Researcher: The target is a Cyclobacteriaceae outer membrane protein with a beta-barrel domain, and the binder is a nanobody, numbered sequentially.

Target: MRYILILFFGLVSFGQAFSQVQVGVYHSGLSSQVGVGTNIEKKFFGEIRFLATDRLELDFGAEAIGQYNFYQSEWYNLHGGLMIGYYGDGAVGLPFGATIKPISAFQRLGILMEATPYILSDQFFLRGNIGLRMRLGGD

Starting nanobody: EVQLVESGGGLVQTGGSLRLSCTASGSLSELYKMGWYRQVPGTQYELVAGITNSGVTNYEDSVKGRFTISRDNAKNTLYLQMNSLKPEDTGMYYCAGRPDIDNPASWGQGTQVTVSS

This is the structural model for those sequences.
Amino acid sequence: MRYILILFFGLVSFGQAFSQVQVGVYHSGLSSQVGVGTNIEKKFFGEIRFLATDRLELDFGAEAIGQYNFYQSEWYNLHGGLMIGYYGDGAVGLPFGATIKPISAFQRLGILMEATPYILSDQFFLRGNIGLRMRLGGD
Amino acid sequence: EVQLVESGGGLVQTGGSLRLSCTASGSLSELYKMGWYRQVPGTQYELVAGITNSGVTNYEDSVKGRFTISRDNAKNTLYLQMNSLKPEDTGMYYCAGRPDIDNPASWGQGTQVTVSS
């Protein structure tokens, strides 16, 4: 967790030279994730996430996610979309969730709460993600 | 929840062969990734061979060409065929399987493989 947060702050600093990029760090079950994506305030937005397990038998994955904001307000957005992942086998999922923007004067910072039903190896799973995301660059 | 039980270990001379088996309490198709790990005395665990549910395999460099991992879903069993065994292959061999990236792997109890000179 600590090293993920350090990486997150490093990415945030670098990303401020490039407008309208989003970065995030998330956690679910036994995996930690870092994500880079497009502006989360657009009607459609996308993200690439890299995942690693917290165990020493390291397992890595990558996900491509496309999402639609079907509700947007000052303090939260609700979104849903499609996830395609790869961890040695392919996975397909339907992420839906909320991005909470708890500071009205600083809406770049969001708390992600997301649920993703998905299929991996012909089995059904439900993933819950929580984490922080930040939109970088100008308004 | 899936329980794994290894068998097939033993004492064998250099150049010999062994076939390890790992039987699951549930369907092997519930595990998207399975593998054999070994712990050589005085070392950390290392992956020996892995196989995905789709059949993609990978091997540690020191065993390539000598060991073959396979799975038989009808028998609910994972195999490791070990040929041309060397004393360096001596260790405790574990079967492990993972249902997804967010759940812990299930581990067997291990089976001892001893290769004599």
């Amino acid at each position: 967790m600590r090293y993920i947060l350090i990486l997150f702050f490093g990415l945030v600093s670098f990303g401020q030279a490039f407008s309208q990029v989003q970065v995030g760090v998330y956690h679910s079950g036994l995996s930690s994730q870092v994500g880079v994506g497009t502006n989360i305030e657009k009607k459609f937005f996308g993200e690439i996430r890299f995942l690693a397990t917290d165990r020493l038998e390291l397992d890595f994955g990558a996900e491509a996610i496309g999402q639609y904001n079907f509700y947007q307000s000052e303090w939260y957005n609700l979104h849903g979309g499609l996830m395609i992942g790869y961890y040695g086998d392919g996975a397909v999922g339907l992420p839906f969730g909320a991005t909470i923007k708890p500071i009205s004067a600083f809406q770049r910072l969001g708390i992600l709460m997301e649920a993703t039903p998905y299929i991996l190896s012909d089995q059904f799973f439900l993933r819950g993600n929580i984490g922080l995301r930040m939109r970088l660059g100008g308004d | 929840e899936v329980q794994l039980v290894e068998s097939g270990g033993g004492l064998v001379q250099t150049g010999g062969s062994l076939r390890l088996s790992c039987t699951a309490s549930g369907s092997l198709s519930e595990l998207y990734k399975m593998g054999w790990y070994r712990q050589v005395p005085g070392t950390q665990y290392e992956l020996v061979a892995g196989i995905t549910n789709s059949g993609v395999t990978n091997y540690e460099d020191s065993v390539k060409g000598r060991f073959t991992i396979s799975r038989d879903n009808a028998k609910n069993t994972l195999y490791l065929q070990m040929n041309s065994l060397k004393p360096e292959d001596t260790g405790m061999y574990y079967c492990a399987g993972r249902p997804d990236i967010d759940n812990p792997a299930s581990w067997g109890q291990g089976t001892q493989v001893t290769v004599s000179s």

What is the site like?

Modeller: It spans strands and loops, mixing aromatic, aliphatic and charged side chains. All structures and outcomes here are predictions, not measurements. Mutations are in the binder, and each mutant is compared with the incumbent, the best design so far.

Researcher: What does D100H do?

Modeller: In CDR3, D100 hydrogen-bonds to target Y118 and lies against F125. The mutant ranks lower and has no reliable placement. Histidine may be a poor substitute for a compact acid near target R127.

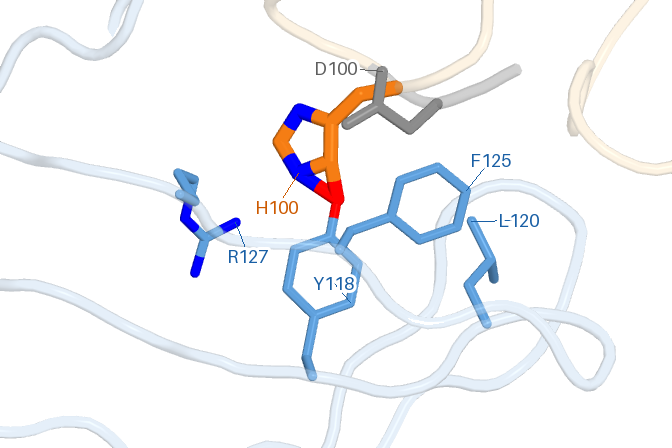
D100H near target Y118, F125 and R127, with the old side chain gray, the new one orange and target residues blue. The close-ups each come from a single predicted structure, whose polar contacts are dashed; the description keeps to bonds found in a majority of the models.

Researcher: And S29D, in CDR1?

Modeller: S29 only grazes target S121 and Q123. The mutation is predicted to be harmless but no improvement, so serine stays. D29 hydrogen-bonds to Q123 through backbone, which probably makes little use of its charge.

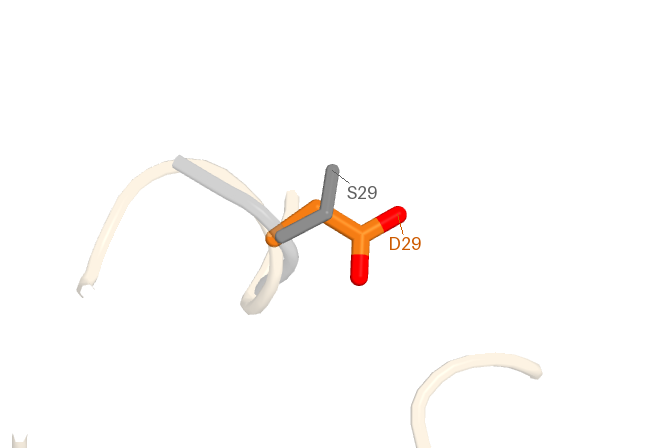
S29D, with no target residue close enough to draw.

Researcher: What about T52R/I101R?

Modeller: T52 in CDR2 touches target G88 and hydrogen-bonds to D89, while I101 in CDR3 rests on target Y87. The pair is computed to be unfavorable, with no dependable pose. A long cation may suit the greasy surroundings of position 101 poorly, but either arginine could be responsible.

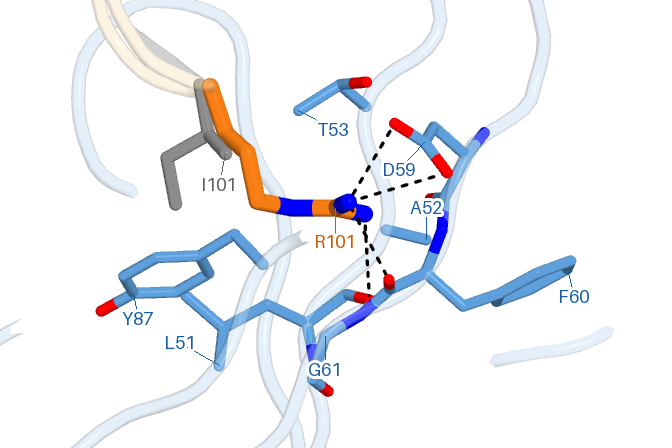
I101R among target L51, F60 and Y87.

Researcher: How does S29H/T52E fare?

Modeller: S29 has only its glancing contacts, and T52 meets target G88 and D89. This mutant ranks higher and becomes the incumbent. H29 lies against target S121 and D122, hydrogen-bonding to the latter. E52 keeps the G88 contact, and binder N53 replaces S54 in bonding to D89. Histidine's reach or the rearranged CDR2 could explain the gain.

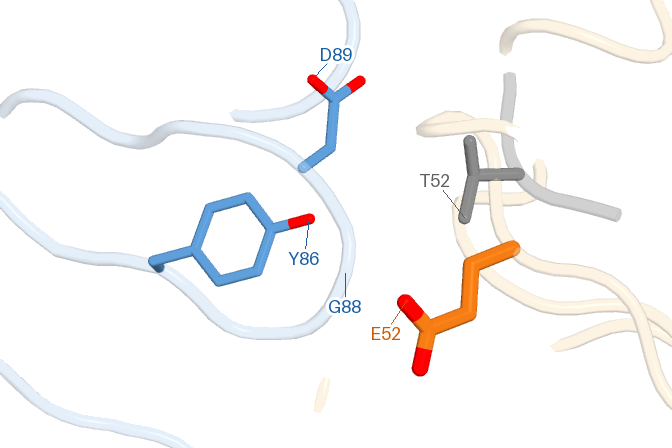
T52E beside target Y86, G88 and D89.

Researcher: What happens with I101L/D102T?

Modeller: I101 now nestles against target L51, T53 and Y87. Its neighbor D102 hydrogen-bonds to target S28 and S31 and forms a salt bridge with R127. The pair is predicted to be very harmful, leaving the pose uncertain. Losing the carboxylate is a plausible cause, though leucine's different branching may also matter.

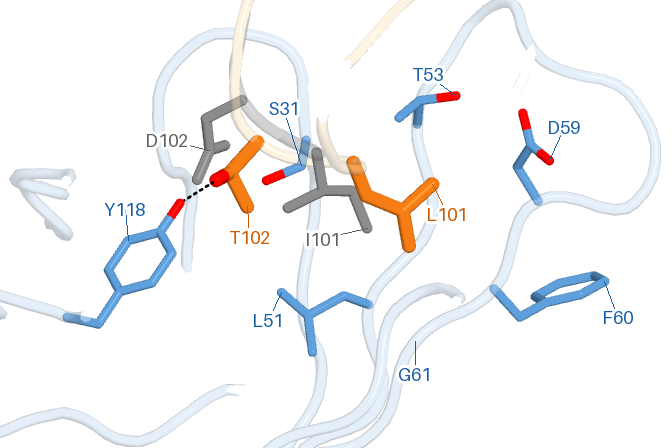
I101L/D102T near target S31, L51, F60 and Y118.

Researcher: And E52G?

Modeller: E52 sits against target G88. The mutant ranks far lower, and no convincing complex emerges. Glycine removes the side chain and may loosen CDR2, which could explain why a modest contact seems to matter so much.

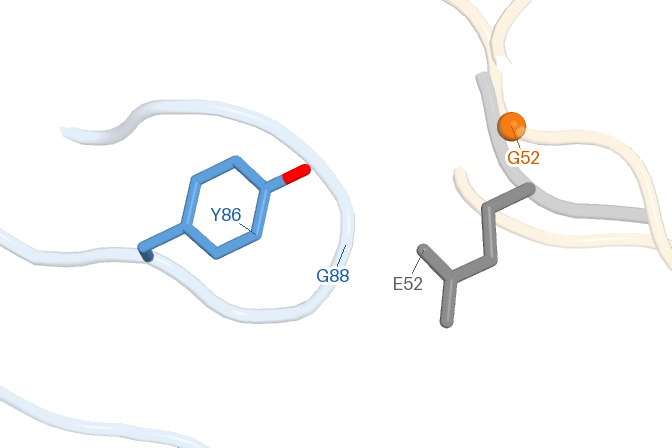
E52G beside target Y86 and G88.

Researcher: What of D102Y?

Modeller: D102 has its polar network with target S28, S31 and R127. Tyrosine is computed to be strongly unfavorable, with no trustworthy placement. This single mutation suggests that a bulky neutral ring cannot replace a small acid there.

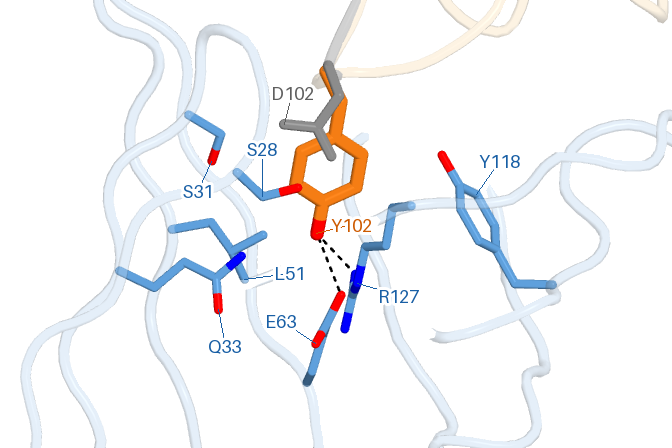
D102Y near target S28, S31 and R127.

Researcher: How about P104A, further along CDR3?

Modeller: P104 leans on target L30. The ranking hardly moves, so proline stays. Alanine only brushes L30, while binder D102 gains a backbone hydrogen bond to it, perhaps offsetting the lost packing.

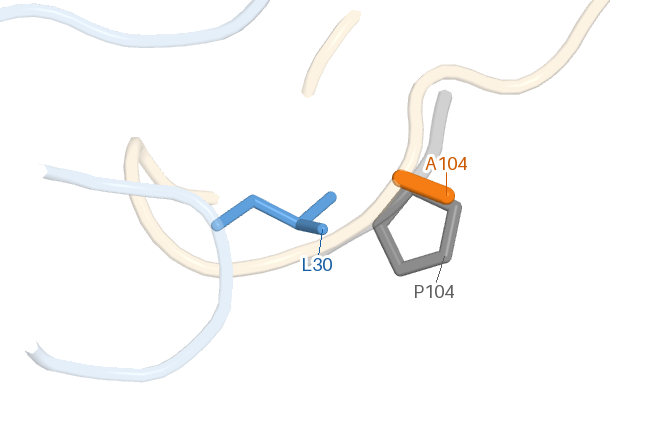
P104A beside target L30.

Researcher: Back in CDR1, what does Y32W do?

Modeller: Y32 fits against target Y87, G88 and L120. Tryptophan is predicted to be very harmful, and the model cannot settle on a pose. Its double ring may be too wide for the space between these target loops.

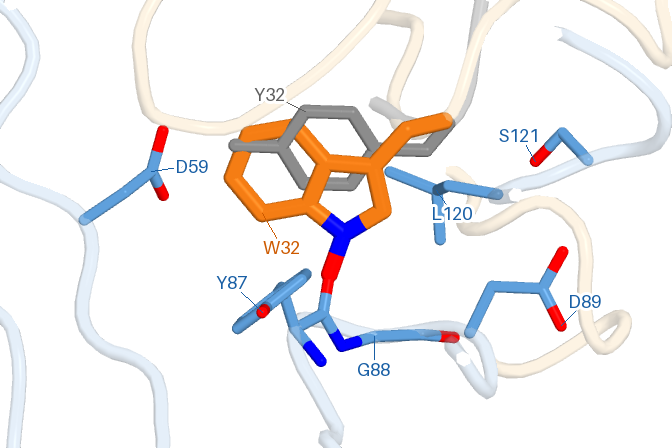
Y32W among target Y87, G88 and L120.

Researcher: And S54T/N103K?

Modeller: S54 in CDR2 hydrogen-bonds to target Y86 and, backbone to backbone, to G88. N103 in CDR3 skims target L30 and F125. The pair is predicted to be helpful and is carried forward. T54 keeps the Y86 bond and adds packing there, and K103 lies against F125, although binder D102 loses its salt bridge to R127. Extra contact with aromatic rings may explain the gain, but neither mutation can be credited alone.

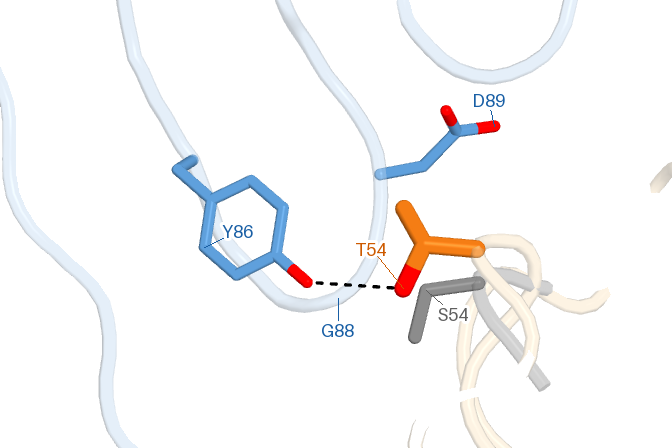
S54T beside target Y86, G88 and D89.

Researcher: What does P99A do in CDR3?

Modeller: P99 makes only faint contact with target L120, Q123 and F125. The mutant ranks higher and takes over as incumbent. Alanine's contacts are equally faint, and binder R98 and D100 lose some of theirs, so contacts don't explain the result. Removing proline may let the loop relax.

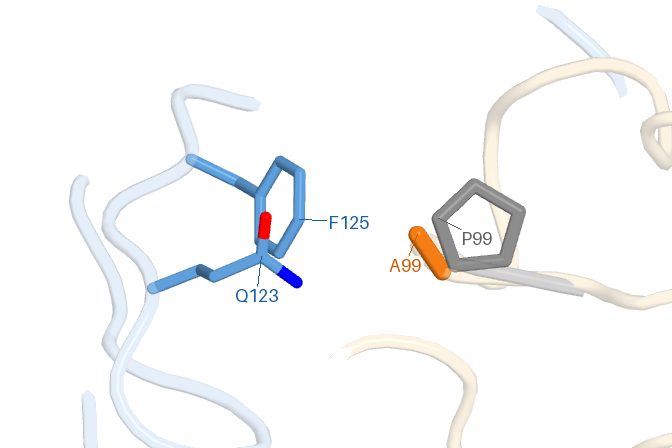
P99A near target Q123 and F125.

Researcher: How does Y32Q compare?

Modeller: Y32 now hydrogen-bonds to target D59 besides touching Y87, G88 and L120. Glutamine is computed to be neutral and is not kept. It retains the packing except at D59. Binder K33 gains contacts with target F60, Y87 and G88, while binder H29 loses S121 and D122. The ring seems dispensable.

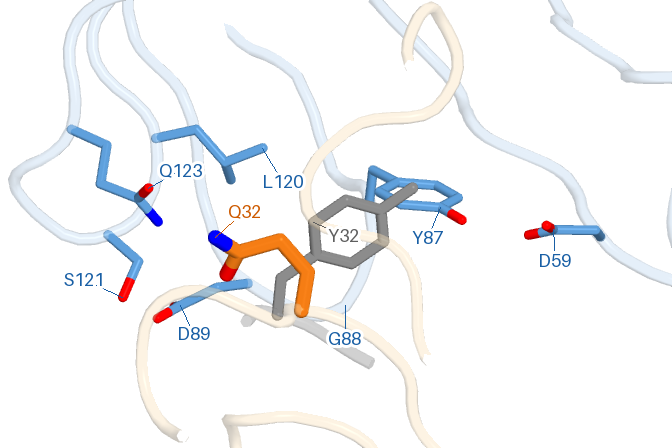
Y32Q among target D59, Y87, G88 and L120.

Researcher: And D102I?

Modeller: D102 hydrogen-bonds to target S28 and S31 and to the backbone from G29 to S31, and it touches R127. The mutant ranks far lower, without a credible pose. Isoleucine's side chain cannot accept hydrogen bonds. Together with the tyrosine and threonine mutants, this suggests a need for the carboxylate.

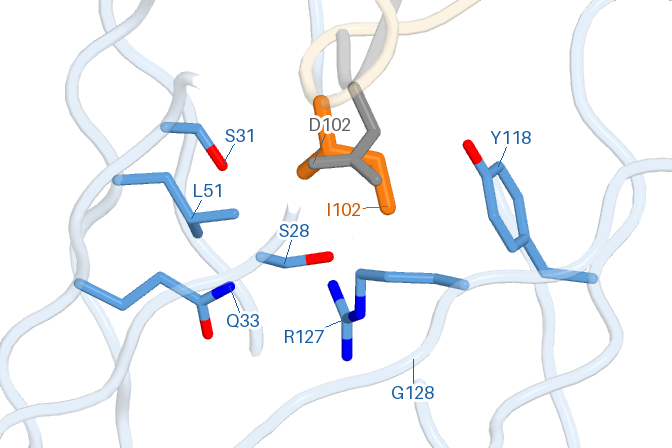
D102I near target S28, S31 and R127.

Researcher: What about R98H/P104Y?

Modeller: Both lie in CDR3, where R98 forms a salt bridge with target D59 and P104 rests on target L30. The pair is computed to be strongly unfavorable. H98 scarcely reaches target R55, while Y104 contacts L30 and R55. Short, mostly neutral histidine loses the salt bridge, a likely cost, though tyrosine's bulk could contribute.

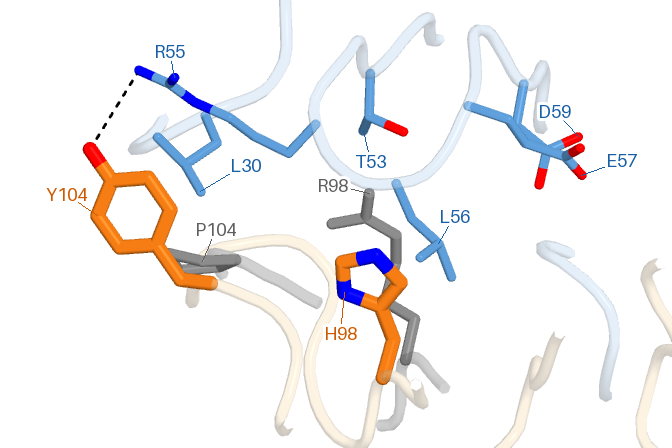
R98H/P104Y near target L30, R55, E57 and D59.

Researcher: What does E30S change?

Modeller: E30 in CDR1 touches target Q123 and hydrogen-bonds to it through backbone. The mutation is predicted to be harmless, without a gain, and the incumbent stands. Serine keeps both interactions, so glutamate's charge probably adds little.

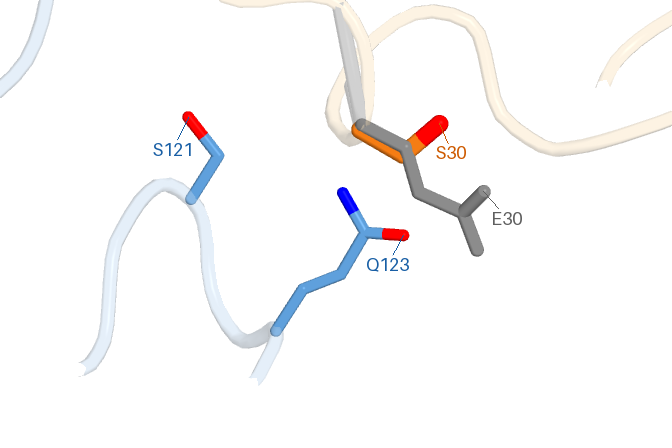
E30S near target S121 and Q123.

Researcher: And E52N/N53H, in CDR2?

Modeller: E52 now hydrogen-bonds to target Y86 and touches G88, while N53 bonds to target G88, D89 and S121. This mutant ranks much lower. N52 bonds to the G88 backbone instead, H53 merely rests against D89 and S121, and binder T54 loses Y86. The loop's disrupted hydrogen bonding is the probable cause, with blame unresolved between the mutations.

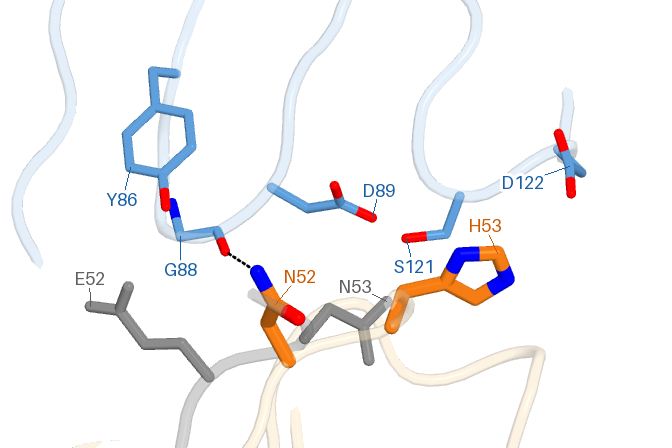
E52N/N53H near target Y86, G88, D89 and S121.

Researcher: How does Y32K fare?

Modeller: Y32 has its bond to target D59 and its packing on Y87, G88 and L120. Lysine is predicted to be helpful and is adopted. It keeps that packing, reaches target S121 and hydrogen-bonds to Q123, while binder H29 and E30 lose some contacts. Binder K33 makes the same gains as with glutamine, so lysine's added reach or charge may be the difference. A slender chain apparently fits where tryptophan does not.

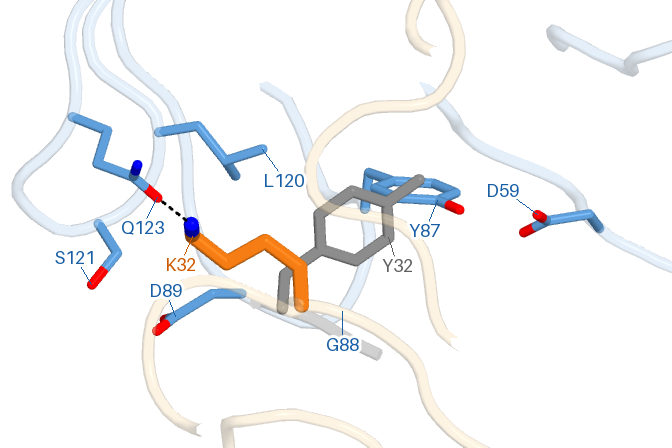
Y32K among target Y87, G88, L120, S121 and Q123.

Researcher: Which design is best overall?

Modeller: The one carrying S29H/Y32K/T52E/S54T/P99A/N103K. It ranks far higher than the start, and its interface is confidently predicted.

Final nanobody: EVQLVESGGGLVQTGGSLRLSCTASGSLHELKKMGWYRQVPGTQYELVAGIENTGVTNYEDSVKGRFTISRDNAKNTLYLQMNSLKPEDTGMYYCAGRADIDKPASWGQGTQVTVSS

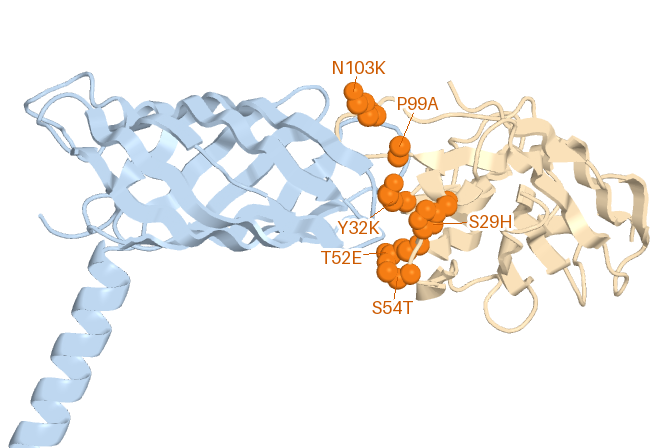
The final complex, with the target pale blue, the binder pale orange and the changed side chains as orange spheres.

Researcher: So what does this target want from a binder?

Modeller: In CDR3, the predictions favor small acids: D102 for target S28, S31 and R127, and D100 for Y118 and R127. Between them, hydrophobic I101 meets target L51, F60 and Y87. Basic R98 and, from CDR1, K33 complement the target's acidic E57 and D59 patch. I101 and R98 were changed only in pairs, and K33 never, so their roles are less certain.

The predictions also favor slender lysine at binder position 32, alanine over proline at 99, and hydrogen-bonding E52, N53 and T54 along target Y86 to D89. Binder H29 and K103 arrived in favorable pairs, while positions 30 and 104 tolerate smaller residues. The changes to avoid are replacing either CDR3 aspartate discussed here, tryptophan at 32, glycine at 52, and substitutions that break CDR2's hydrogen bonds to Y86.